Q: What is the starting design, and how does it sit on its target?

A: It is a 92-residue minibinder against a KANL3/Tex30 alpha/beta hydrolase-like domain-containing protein from Synechococcales, shown here possibly as a single domain.

Target: MGGRIASLLLDELHASTTVAAGVCLGYPFHPLGKPAQLRTHHLIDLSAPCLIFQGERDAMGRQDEVEVYSMSSAVTLQWIPDGDHSFSPRKRSGRTEEQNLCLAVQHVHSFLDSVCC

Starting binder: GFTLEVVLVIRGNGGSFGSLFLRFSFSEDDDEIISKFSKLLKQLSKHFVIEKSQVKLLLRIFEVIIKVAKKKKKKKFSIIFVIPLAPKNKSQ

Predicted complex (target, then binder):
Amino acid sequence: MGGRIASLLLDELHASTTVAAGVCLGYPFHPLGKPAQLRTHHLIDLSAPCLIFQGERDAMGRQDEVEVYSMSSAVTLQWIPDGDHSFSPRKRSGRTEEQNLCLAVQHVHSFLDSVCC
Amino acid sequence: GFTLEVVLVIRGNGGSFGSLFLRFSFSEDDDEIISKFSKLLKQLSKHFVIEKSQVKLLLRIFEVIIKVAKKKKKKKFSIIFVIPLAPKNKSQ
């Protein structure tokens, strides 16, 4: 239920020409502990440009799970290295929280610059 | 002049919680716009768990949104901004 409302709102607002793009800070591809309950069907036909940042280790959609999903070409999926749900890397990864935040900010800037009208 | 509209979609781990519609005028300076967004995050923290790293990211991304919106010089620039926040007392 939850994932459907946000995606439906994005396409509705984009179709009315009131919204240029969507930016998602983590997408709940499935509920915690229920990886077979996918919330992806409306991402298959999404027409509005949509940037999704996802931590590689996000329990609601890990990289190894999501890479096999079907999604619209309007979706840009950017992986946050070793990131959990809050984009925080583990100490052993060699990455810092600041590096992950800077990466996300750089990608948002590029994405929004590329969106026309 | 110009307006920035942001639709915040707040999602819980097990469901959605709603949408917030924000409207900012570009006649305000950037510091005033950022201050208004920071105050919104403070109000949201009364009902949702918001980590320090999430606050930093949201503020930095919001600054980028403002910068790009002003660069585009449109009368209206609208972005849907989706934030997955866990409610503090959802089990009660």

All structures and binding effects here are computed estimates that only experiments could confirm. The binder's third strand pairs with a target strand, with backbone hydrogen bonds from Ser78, Ile80 and Val82 to the target's Ala20, Ala21, Val23 and Leu25. Its second helix lays Leu57, Ile61, Val64, Ile65 and Val68 along a largely hydrophobic target surface that includes Leu25, Leu101, Val108 and Leu112.

Q: What does Pro84→Ala do in the binder's third strand?

A: Predicted binding is essentially unchanged. Proline rests against the target's Leu25, Gly26 and His85, while alanine only grazes His85, so those ring contacts seem dispensable. The starting design remains the best design so far.

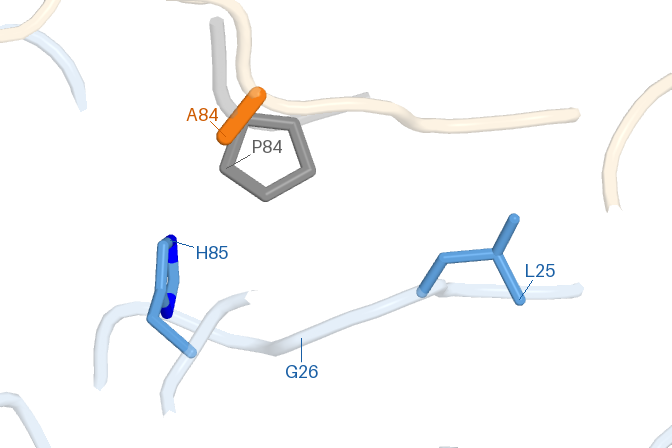
Pro84→Ala beside the target's Leu25, Gly26 and His85, with the old side chain gray, the new one orange and target residues blue. The close-ups each come from a single predicted structure, whose polar contacts are dashed; the text counts only contacts that most of the models share.

Q: And Lys76→Gly, early in that strand?

A: The calculation is indifferent, and the substitution is not kept. Lysine only brushes the target's Thr18, and glycine brushes Thr18 and Val19, so little direct contact is at stake.

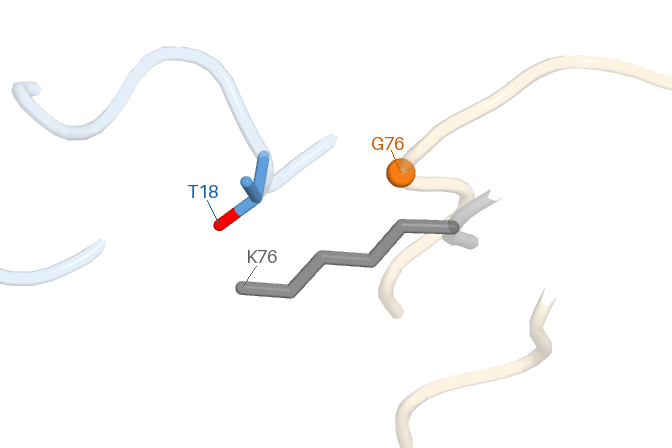
Lys76→Gly near the target's Thr18.

Q: What about Val82→Leu, in the paired stretch?

A: The predicted effect is neutral. Leucine preserves the backbone bonds to the target's Val23 and Leu25 and the contact with Cys24, and also reaches Ala6. The extra bulk fits without evident benefit, so valine stays.

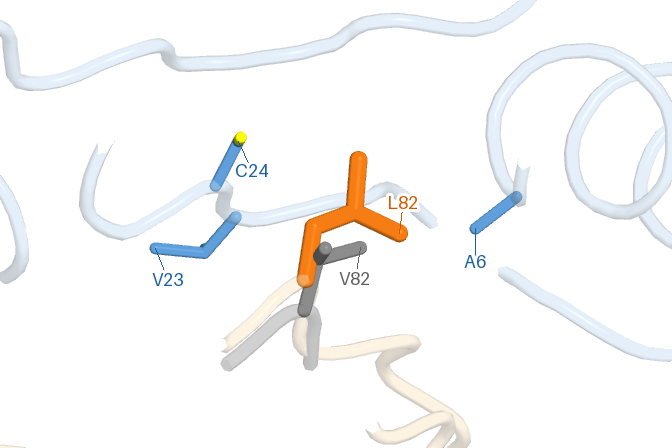
Val82→Leu with the target's Ala6, Val23 and Cys24.

Q: How does Lys67→Gly fare in the second helix?

A: Expected affinity hardly moves. Lysine skims the target's His109 and glycine makes no lasting contact, suggesting a peripheral position. Lysine is retained.

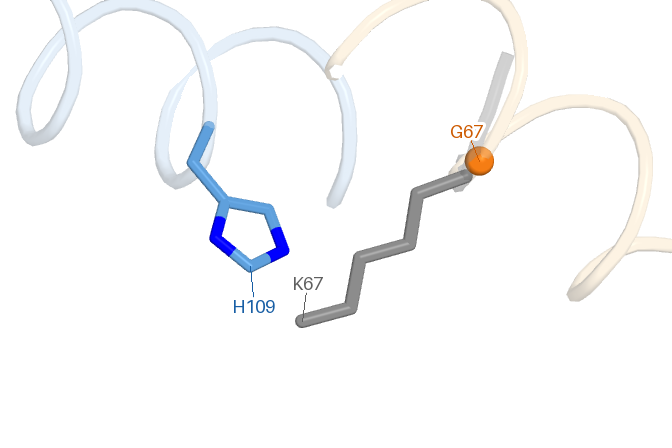
Lys67→Gly near the target's His109.

Q: What happens with Pro84→Val?

A: It is predicted to bind about as tightly, and is set aside. Valine trades proline's contacts with the target's Leu25, Gly26 and His85 for Pro28, apparently an even exchange.

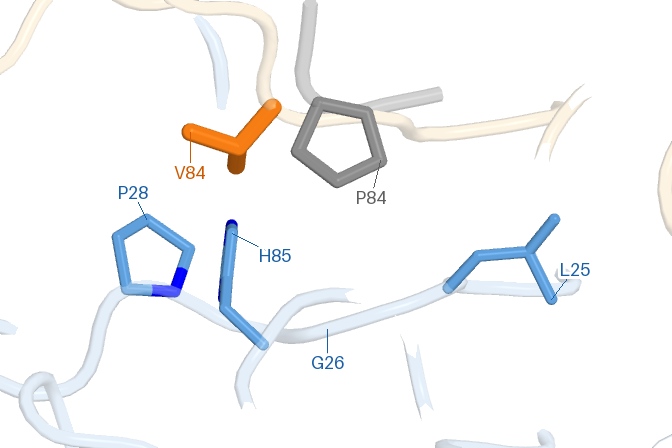
Pro84→Val among the target's Leu25, Gly26, Pro28 and His85.

Q: And Ile79→Trp, in the third strand?

A: The calculation strongly disfavors it, so isoleucine stays. Isoleucine nestles against the target's Ala21 and Leu112, whereas the tryptophan variant cannot be placed reliably. The large ring probably overfills the space between the target's strand and helix.

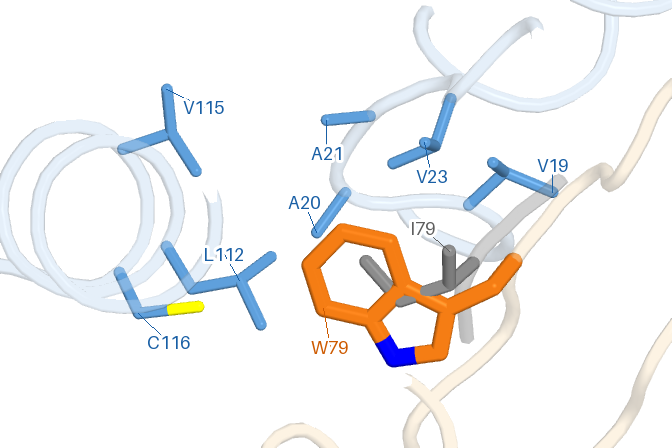
Ile79→Trp amid the target's Val19, Ala20, Ala21, Val23, Leu112, Val115 and Cys116.

Q: What does Asn13→Ser do in the loop after the first strand?

A: The predicted effect is negligible. Asparagine lies against the target's Met60, which the shorter serine hardly reaches. That contact seems to matter little, and the step is not carried forward.

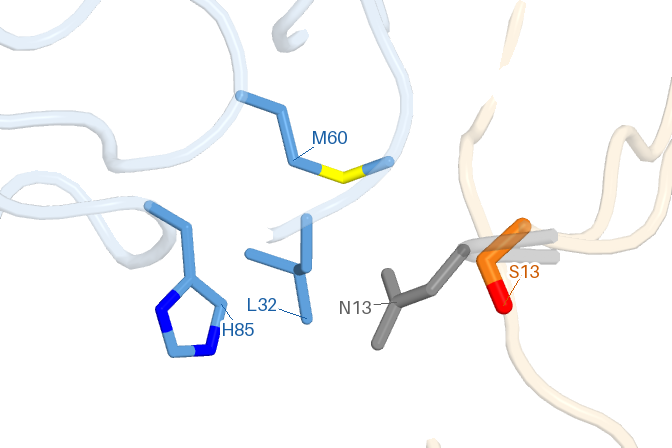
Asn13→Ser near the target's Leu32, Met60 and His85.

Q: How about Ser78→Pro, in the third strand?

A: This is expected to reduce affinity, and is dropped. Serine hydrogen-bonds to the backbone of the target's Thr18. Proline touches Thr18 and Val19 and keeps the backbone bond to Ala20, but loses the Thr18 bond, while the binder's Ile79 leaves the target's Ala21. The missing hydroxyl and proline's poor fit to strands could both contribute.

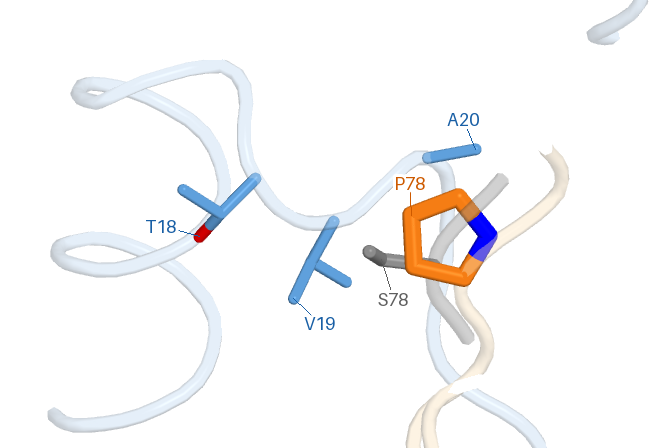
Ser78→Pro beside the target's Thr18, Val19 and Ala20.

Q: What comes of Asn13→His?

A: The calculation shows no real preference, so asparagine remains. Histidine gives up the closer contact with the target's Met60 and only glances off it and Arg39. Together with serine, this suggests a tolerant position.

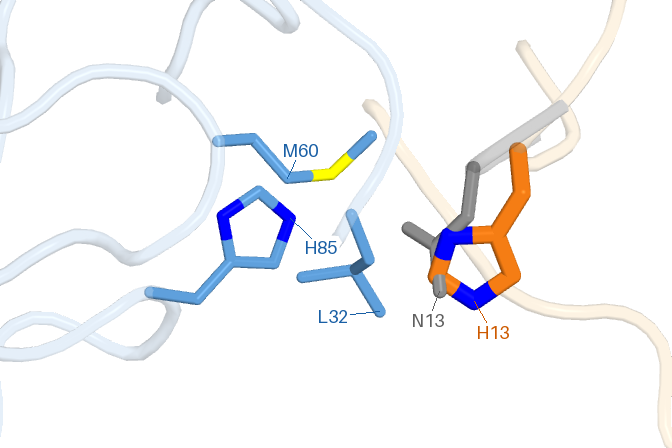
Asn13→His near the target's Leu32, Met60 and His85.

Q: And Val64→Lys, in the second helix?

A: The predicted effect is strongly negative. Valine sits against the target's Val108 and His109, and with lysine no dependable binding arrangement emerges. Burying a long, charged side chain on this hydrophobic face is the likely problem, and valine is retained.

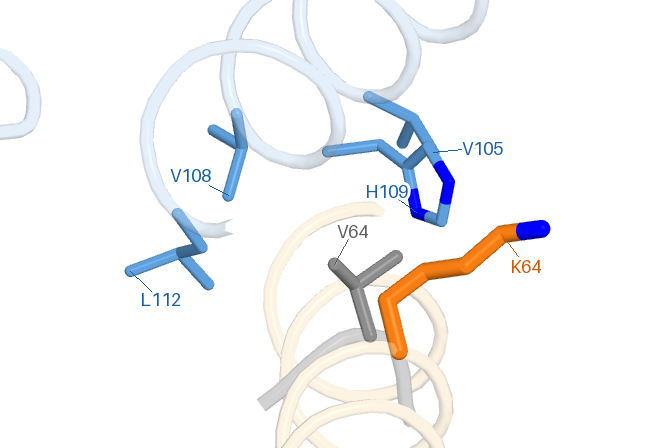
Val64→Lys facing the target's Val105, Val108, His109 and Leu112.

Q: What about Ser19→Met, in a binder loop?

A: It is predicted to bind more weakly and is discarded. Serine has no stable target contact, while methionine reaches the target's Leu9. Elsewhere, contacts are both gained and lost, including the loss of binder Ile65 against target Leu112. The cause is unclear, but an added hydrophobic contact is evidently no guarantee.

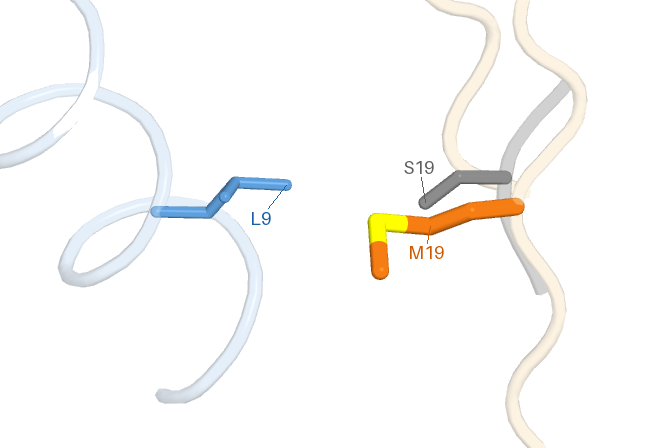
Ser19→Met beside the target's Leu9.

Q: How does Pro84→Ile fare?

A: Expected affinity stays level, and proline is kept. Isoleucine holds on to the target's His85 and exchanges Leu25 and Gly26 for Pro28. With alanine and valine also neutral, the position seems to accept varied nonpolar shapes.

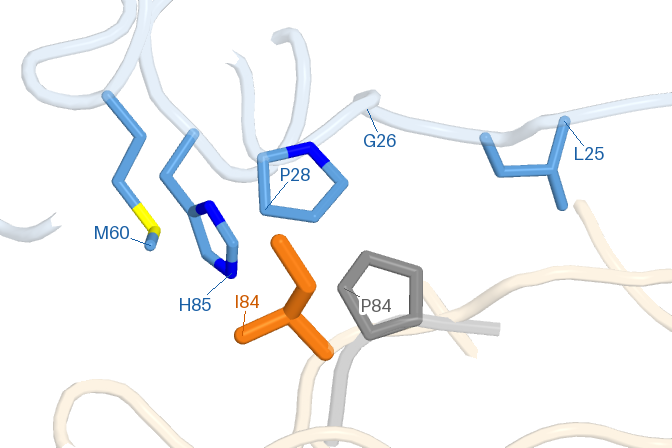
Pro84→Ile among the target's Leu25, Gly26, Pro28, Met60 and His85.

Q: What does Arg11→His do in the first strand?

A: It is predicted to bind much more tightly and becomes the best design so far. Arginine lies across the target's Gly2, Gly3 and Pro28, whereas histidine meets Ile5 and Ala6. The binder's Gln54 also gains a hydrogen bond to the backbone of target Leu25, and binder Leu57 reaches target Ala104, though binder Ser53 loses target Glu97. A compact, mostly uncharged ring may suit this nonpolar patch and let the second helix settle better.

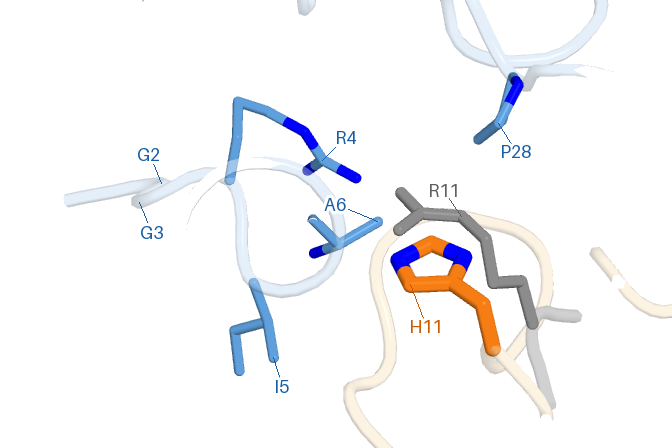
Arg11→His with the target's Gly2, Gly3, Arg4, Ile5, Ala6 and Pro28.

Q: With His11 in place, what about Ile83→Asn in the third strand?

A: This is expected to reduce affinity sharply, so it is not kept. Isoleucine has no lasting target contact, and asparagine merely grazes the target's Leu25. Yet the binder's His11 loses target Ala6, and binder Gln54 loses its bond to Leu25. The isoleucine may support the binder's own fold, which would make the damage indirect.

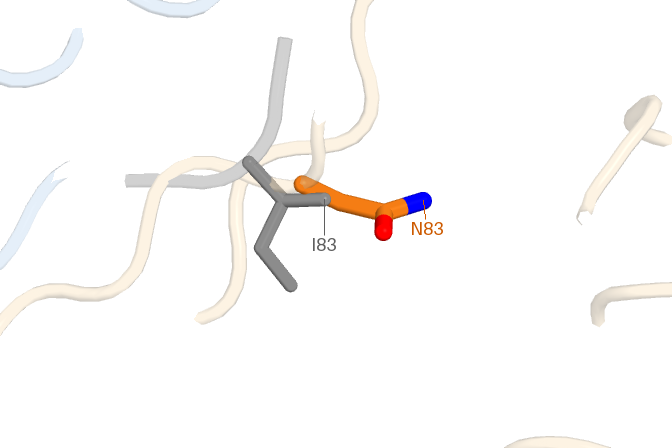
Ile83→Asn, with no target residue close enough to be drawn.

Q: And Pro87→Gly, in the loop beyond that strand?

A: The predicted effect is neutral, and proline stays. Glycine gives up proline's contact with the target's Leu32. The binder's Gln54 bond to target Leu25 also disappears, so losing that bond need not be costly.

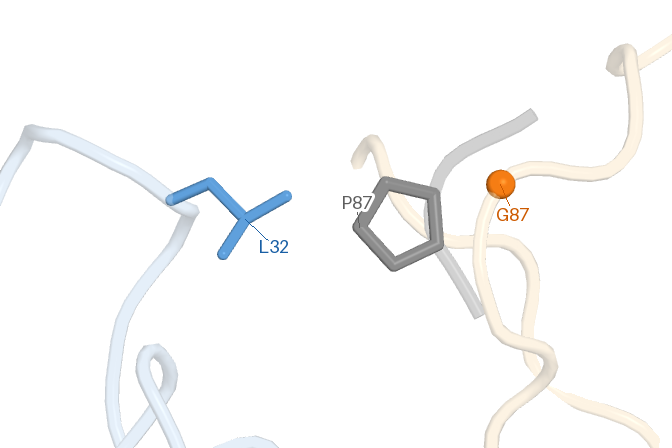
Pro87→Gly near the target's Leu32.

Q: What happens with Phe77→Arg, in the third strand?

A: It is heavily disfavored by the calculation and is dropped. In the best design so far, phenylalanine fits among the target's Ala20, Leu112, Val115 and Cys116. Arginine retains only Cys116, and the binder shifts on the target. A charged group is probably a poor replacement for a ring in this hydrophobic pocket.

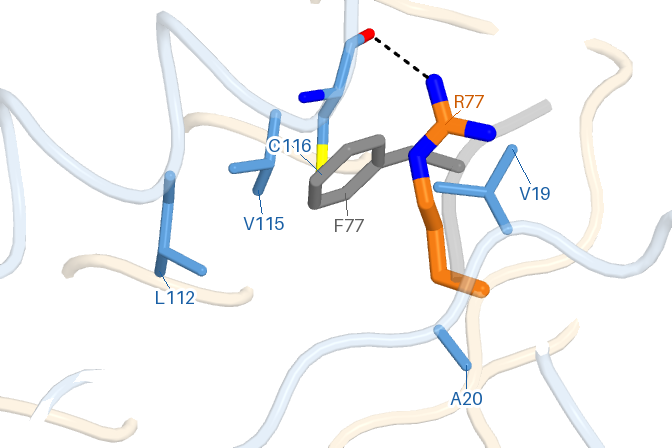
Phe77→Arg among the target's Val19, Ala20, Leu112, Val115 and Cys116.

Q: How about Ile80→Leu, in the paired stretch?

A: The predicted effect is positive, making this the best design so far, with His11 and Leu80 together. In the His11 design, isoleucine contacts the target's Leu10 and Val19. Leucine keeps both, preserves the backbone bonds to Ala21 and Val23, and adds Leu9. Its different branching may fit against the target's helix better. Farther away, binder Leu85 gains a backbone hydrogen bond to target His85, and binder His11 moves from target Ala6 to Pro28.

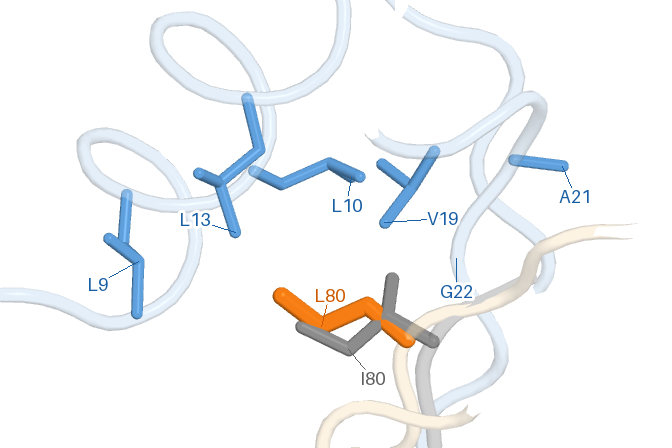
Ile80→Leu with the target's Leu9, Leu10, Leu13, Val19, Ala21 and Gly22.

Q: What does Lys76→Gly do on this background?

A: It is predicted to bind far more weakly, and lysine stays. Neither residue holds a target contact, but binder Phe21 loses target Leu9 and binder Gln54 loses target Leu25. Glycine may loosen the strand, though the contacts do not explain why the same substitution is neutral in the starting design.

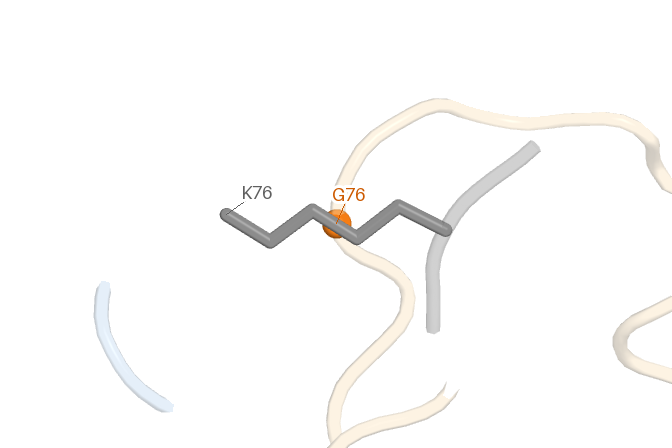
Lys76→Gly, with no target residue near enough to appear.

Q: Which design is best overall?

A: The one with Arg11→His + Ile80→Leu. It is predicted to bind much more tightly than the start, with a confidently modelled interface.

Final binder: GFTLEVVLVIHGNGGSFGSLFLRFSFSEDDDEIISKFSKLLKQLSKHFVIEKSQVKLLLRIFEVIIKVAKKKKKKKFSILFVIPLAPKNKSQ

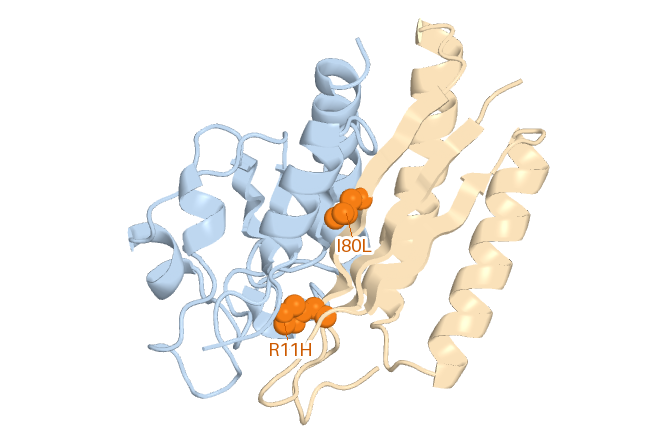
The final complex, with the target pale blue, the binder pale orange and the side chains that differ from the start as orange spheres.

Q: What does this target want from a binder?

A: The predictions favor a strand paired along the target's Ala20 to Leu25, flanked by a helix whose aliphatic residues, notably the binder's Leu57, Ile61, Val64 and Ile65, cover the neighboring hydrophobic surface. Along the binder's strand, they favor phenylalanine at 77, hydrogen-bonding serine at 78, moderately sized isoleucine at 79 and leucine at 80. At binder position 11, compact histidine is much preferred to arginine, while 13, 67, 82, 84 and 87 tolerate the substitutions tried.

They disfavor positive charge at binder positions 64 and 77, tryptophan at 79, proline at 78 and methionine at 19. Residues with little target contact also deserve care: asparagine at 83 and, in the final design, glycine at 76 are both expected to reduce affinity greatly.